A tryptophan on a β-strand, with a phenylalanine, a methionine and several acidic side chains nearby, marks this site on an Imm50 family immunity protein from Pseudonocardiaceae.

Target sequence: MSWLDHLALPGPGRRAVDELYSTPPSLAGADLHEVVVSRDSPSVALRFNLAEFADRPRQEWVAAGMNRVQVRLRFDFVEDLVIRGFGFTNDVSIDMDLVDDEKLAVHVHGPTTDITFRCWREPMLSKISAYIHNPNSI

Starting minibinder, 82 residues: SRIERYRRQLKRNKFAFAKYFVRMLIKELAAENGEDIDVLKFDESKATEDDLKKLARKLAKYFKGKGESEEILKVLLEALDE

This is the structural model for those sequences.
Amino acid sequence: MSWLDHLALPGPGRRAVDELYSTPPSLAGADLHEVVVSRDSPSVALRFNLAEFADRPRQEWVAAGMNRVQVRLRFDFVEDLVIRGFGFTNDVSIDMDLVDDEKLAVHVHGPTTDITFRCWREPMLSKISAYIHNPNSI
Amino acid sequence: SRIERYRRQLKRNKFAFAKYFVRMLIKELAAENGEDIDVLKFDESKATEDDLKKLARKLAKYFKGKGESEEILKVLLEALDE
């Protein structure tokens, strides 16, 4: 079971990832850029670069020299949110585990970053895109 | 089953889960049609239950015969009409 199997249906996010990757991309070695917390639901959104570039990239991505794939995941009905160590650099692995038939436990962890919460078992992939990461910037 | 879980969540927290499902189905509609999301505007911070009923009925027209999406909408409309 991959993290994609948790995604909410009807599943346009899963389909978008499957078009870009022949096997589900790992959430290990991700580069976490943004955490958005909202009272609406309440929700947590994570925006991060995958460690792996697409092995089936769109032609326009190749032509433009894109070198990073970025994902935004939204988690709803969040409980017990703890955010520790979020900063300029967040090298993380993102783990998702069912704790019962309704809830996920989410753990974002790295050398300096540690984020935990529980939520509804079906997160949404709200965006997947590519861009150029300039190696002279963060 | 998944549908049974959705019914249970809608019974427990009808308004919040109705917003969640409307958001999910708007994302599916946008992906299928290649359209900007503005076709069905949805501001979850300001949406009322009546707004959700109207949106769910519009979404039902788009997802007629579309398997799981149609099934989710049936459950959603049943909950909102009660």

All structures and effects here are computed rather than measured, with each effect resting on a structure prediction model's score for the interface.

At the start, binder helix 1 pairs arginines with the target's D101, E102 and E122. Helix 2 lies across the target's F77, W120 and M124 and reaches its P10 and P12. Each variant is made from, and compared with, the best design so far.

With the loop mutation S45A, computed binding goes up. Serine and alanine both only graze target D40. Elsewhere, binder E44 approaches the like-charged target D76 and binder E28 leaves target P12, so the contacts do not explain the gain. S45A is carried forward.

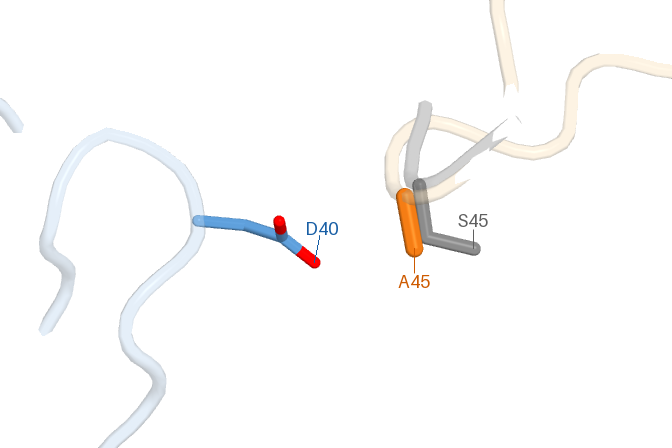
S45A beside target D40, with the old side chain gray, the new one orange and the target blue. Throughout, dashed lines are the polar contacts of just the one model drawn; some don't hold up in repeat predictions, and the text doesn't count them.

Q9L, in helix 1, is expected to reduce affinity. Glutamine hydrogen-bonds to target E102 and rests against target W120. Leucine touches both but cannot donate a hydrogen bond, a loss that appears to go uncompensated when nothing else changes. The variant is set aside.

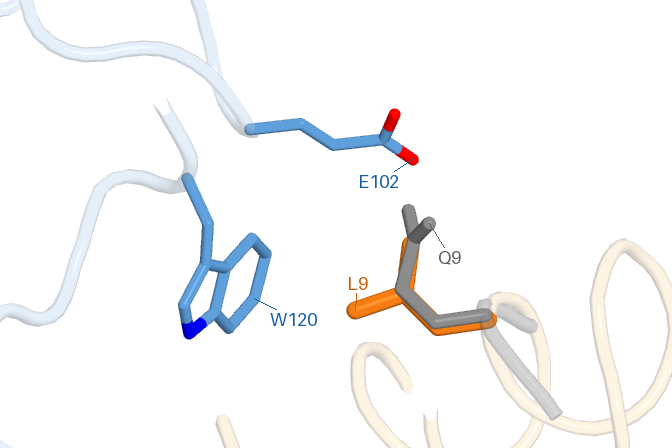
Q9L with target E102 and W120.

The combination N13S, E28L and A31K is inferior by the score. Binder position 13 loses a faint contact with target F77, while position 31 stays against target P12. In helix 2, E28 gives up target P10 and a salt bridge to target R15, and the leucine lies on G11 and P12 instead. The lost charge pair may contribute, but no mutation is isolated.

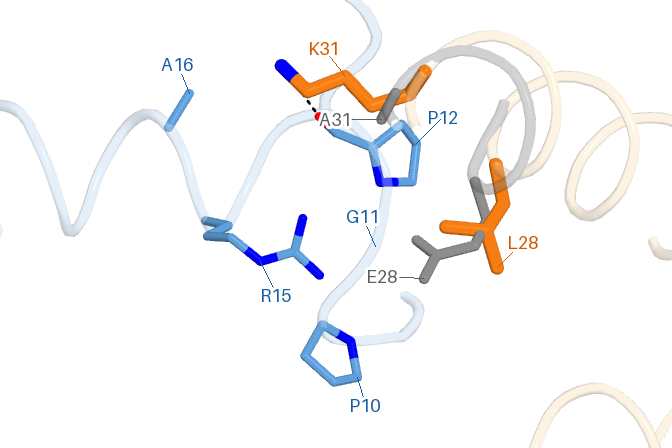
E28L and A31K near target P10, G11, P12 and R15.

Together, F17D, E28D and E68L are computed to be strongly unfavorable. The binder cannot be placed reliably, so only the old contacts guide us. F17 lay on target F77 and W120, E28 reached target R15, and E68 touched target L9. Burying a carboxylate against aromatic rings is a plausible cost, though the other two mutations may share the blame.

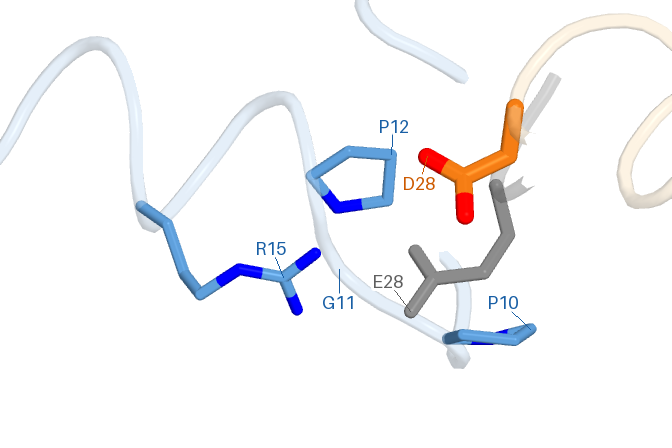
E28D laid onto the earlier design's pose, near target P10, P12 and R15.

Computed binding goes down sharply with M24W, L25F and I72L. Tryptophan meets the same target residues as methionine did: A8, L9, P10 and M124. Binder positions 25 and 72, however, both lose their packing against target P10. Two bulky rings may fit this part of helix 2 less well than the more flexible side chains they replace.

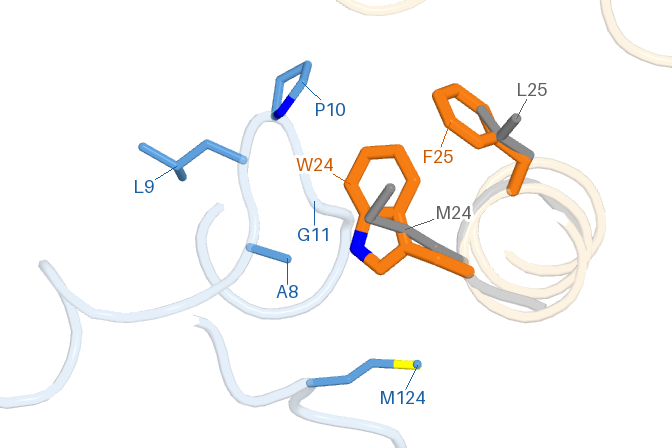
M24W and L25F with target A8, L9, P10 and M124.

A variant carrying R5M, R23Y and E44N is expected to reduce affinity. Each mutation removes a charge that formed salt bridges: binder R5 with target D101 and E122, R23 with target D76, and E44 with target R74. Methionine and tyrosine still lie against the target, and binder E32 newly pairs with target R15, but this apparently falls short of replacing the lost pairs.

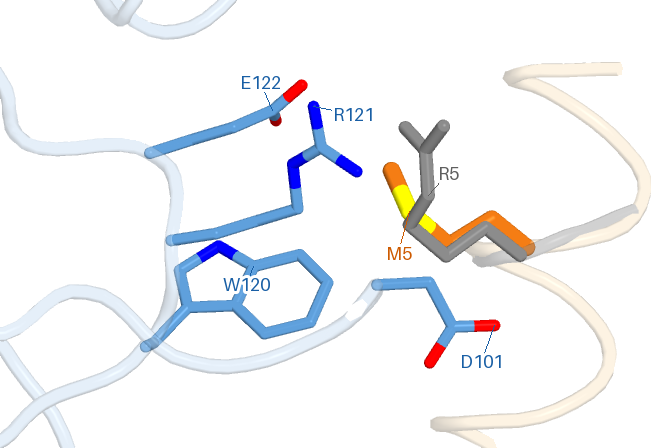
R5M among target D101, W120, R121 and E122.

R2E, near the start of helix 1, is computed to be unfavorable. Either side chain touches target L9, but only arginine forms a salt bridge with target E122. Reversing a charge beside this acidic patch is the likely penalty.

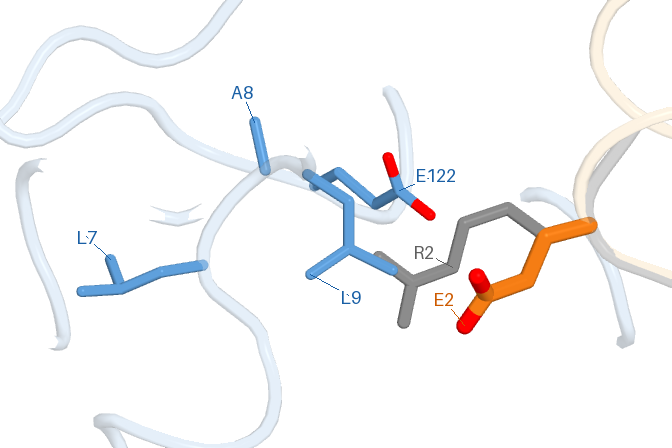
R2E near target L9 and E122.

R5Y is far inferior by the score. Arginine bridges to target D101 and E122 while lying along W120 and R121, whereas tyrosine keeps only a contact with D101. Binder R23 also loses its salt bridge to target D76. This single mutation suggests that position 5 needs a long, positive side chain, despite the like charge of target R121 nearby.

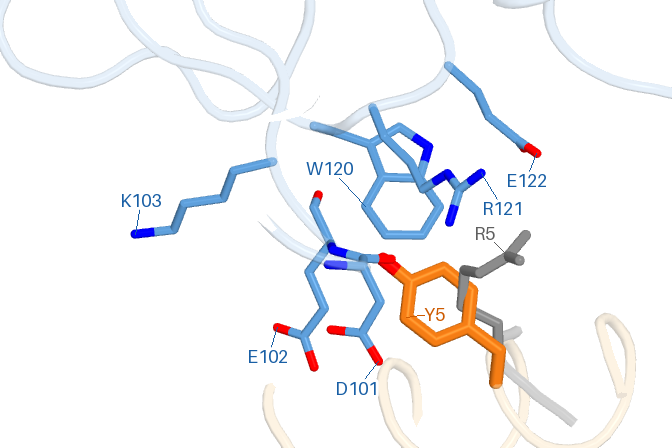
R5Y with target D101, W120, R121 and E122.

Combining Q9L, F17A and E68I is expected to enhance affinity. Binder F17 had covered target F77 and W120, and alanine only brushes F77. Binder L9, lacking glutamine's hydrogen bond, now lies on both rings. In helix 4, I68 adds target P10 to the contact with target L9.

Recall that Q9L alone is unfavorable. Perhaps removing the phenylalanine lets leucine reach the aromatic pair, although the gain could also come from I68. All three mutations join S45A in the best design so far.

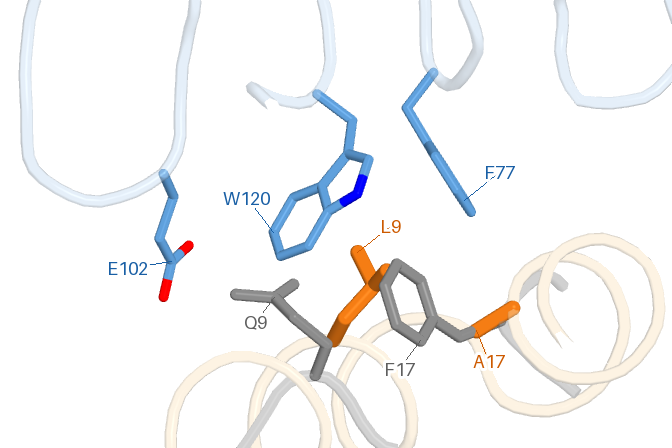
Q9L and F17A with target F77, E102 and W120.

With Y6W, A16V and K27F, computed binding goes down. Binder Y6 rests on target W120 and hydrogen-bonds to target E122, while tryptophan loses both and touches target L9. In helix 2, V16 adds target S41 and F27 adds target M124. The extra packing may be worth less than the tyrosine's interactions, but the three effects cannot be separated.

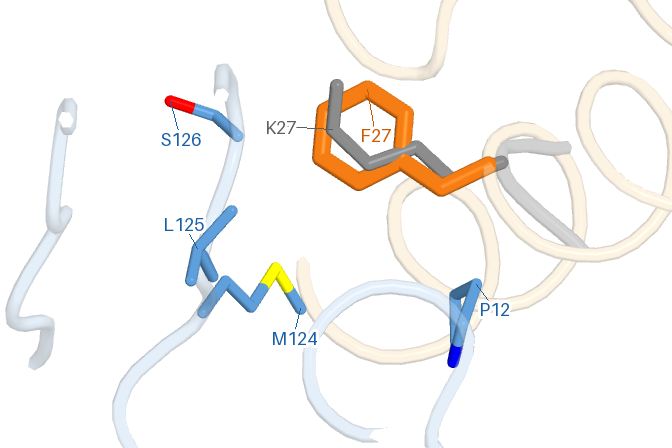
K27F near target P12, M124, L125 and S126.

R8Q, in helix 1, is inferior by the score. Arginine forms salt bridges with target D101 and E102, and the shorter, neutral glutamine scarcely reaches E102. These adjacent carboxylates seem to prefer a positive partner.

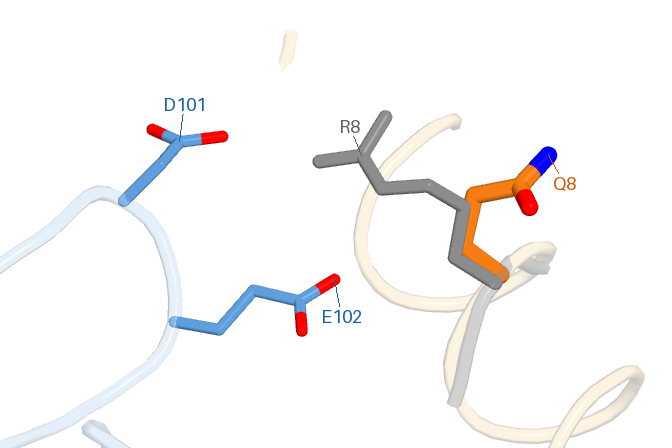
R8Q beside target D101 and E102.

N13H, F42Y and A47V are together computed to be favorable. In helix 1, histidine sits against target F77, as asparagine does in the best design so far. Binder loop positions 42 and 47 have no lasting contact with the target before or after. The contacts leave this gain unexplained, and all three mutations are kept.

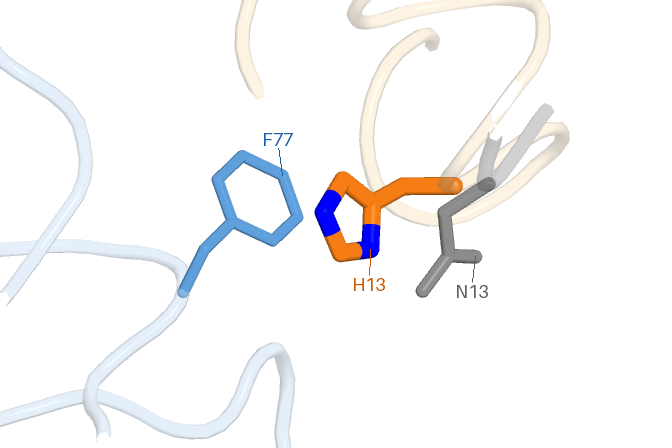
N13H beside target F77.

The set Y20P, E28A and A31R is expected to reduce affinity greatly. Binder Y20 contacts target D76, F77, W120 and M124, and hydrogen-bonds to W120 and the E122 backbone. Proline keeps none of this, touching target D40 in a shifted pose, and alanine at 28 loses the salt bridge to target R15. Proline also lacks a backbone NH and may distort helix 2, making it the likeliest cause, though it is not tested alone.

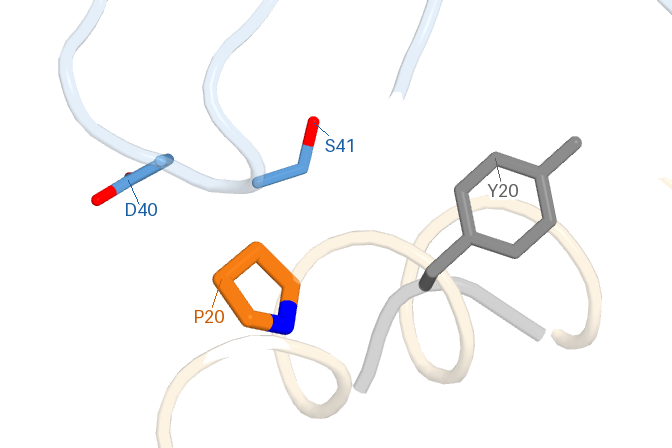
Y20P near target D40 and S41, with the old binder laid onto the new pose.

Computed binding goes down with the loop mutation D36L. Neither side chain holds a contact with the target, yet nearby binder D38 loses its salt bridge to target K127, and binder A16 leaves target F77. The effect may be indirect, with aspartate helping to shape the loop.

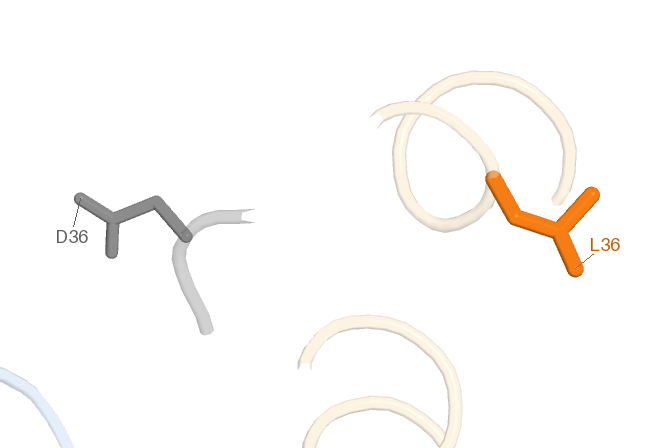
D36L, with the old binder laid onto the new pose and no target residue close enough to draw.

R2L, E28L and K41M leave computed binding about the same. Leucine at 2 keeps the contact with target L9, and position 41 stays clear of the interface. Leucine at 28 retains target P10 and trades the R15 salt bridge for packing on P12, so that bridge appears dispensable in this setting. The variant is not adopted.

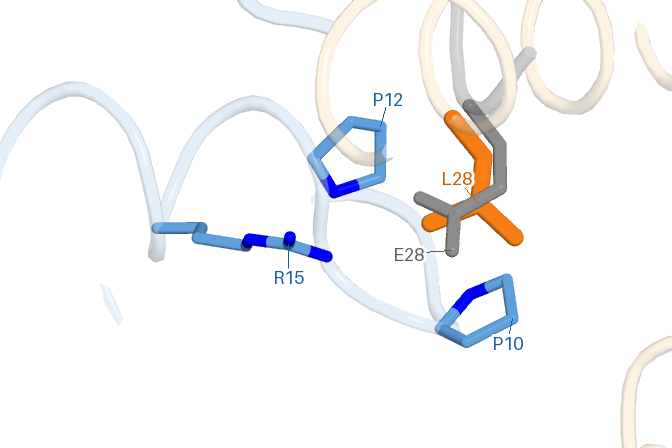
E28L with target P10, P12 and R15.

The variant with R5K, Y6W and A17V is far inferior by the score. No reliable pose emerges, so its contacts are unknown. Previously, binder R5 paired with target D101, Y6 hydrogen-bonded to target E122, and A17 skimmed target F77. Lysine keeps the charge but lacks arginine's broad hydrogen-bonding group, tryptophan lacks the hydroxyl, and β-branched valine suits a helix less than alanine does. Any of these could matter.

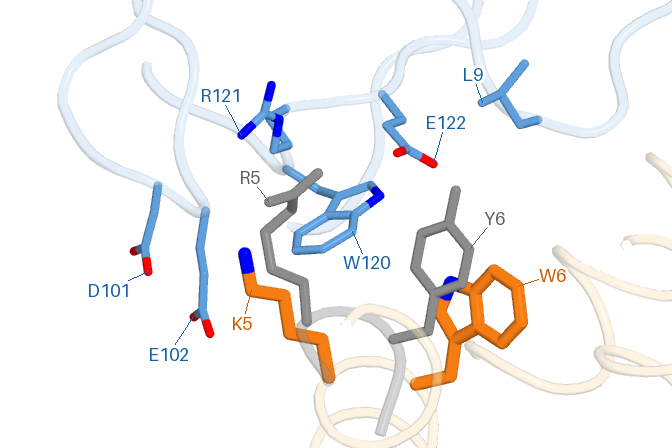
R5K and Y6W with target D101, W120, R121 and E122.

The best design overall carries Q9L, N13H, F17A, F42Y, S45A, A47V and E68I. It is far superior to the start by the score, and its interface is predicted with confidence.

Final sequence: SRIERYRRLLKRHKFAAAKYFVRMLIKELAAENGEDIDVLKYDEAKVTEDDLKKLARKLAKYFKGKGISEEILKVLLEALDE

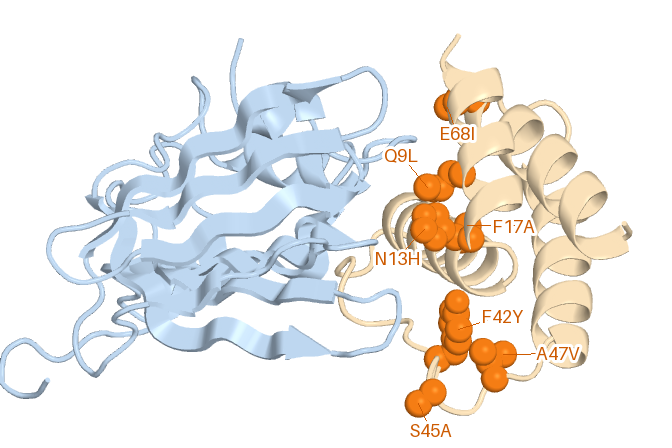
The final complex, with the target pale blue, the binder pale orange and side chains that differ from the start as orange spheres.

The predictions favor a binder that pairs positive charge with fitted nonpolar packing. Arginines at binder positions 5, 8 and 12 face target D101 and E102, with single mutations supporting the first two. Binder R23 and D38 add salt bridges to target D76 and K127.

Around target F77 and W120, the favored arrangement has hydrogen-bonding tyrosines at binder positions 6 and 20, with leucine at 9 accompanied by a small residue at 17. Nonpolar binder M24, L25 and I68 cover target P10. Much of this evidence comes from grouped mutations, so it supports combinations more firmly than individual residues.

The predictions disfavor removing the helix 1 charges at 5 or 8, an acid at 2, and leucine at loop position 36. With less certainty about the individual cause, they also argue against tryptophan at 6, aspartate at 17, proline at 20 and bulky rings at 24 and 25.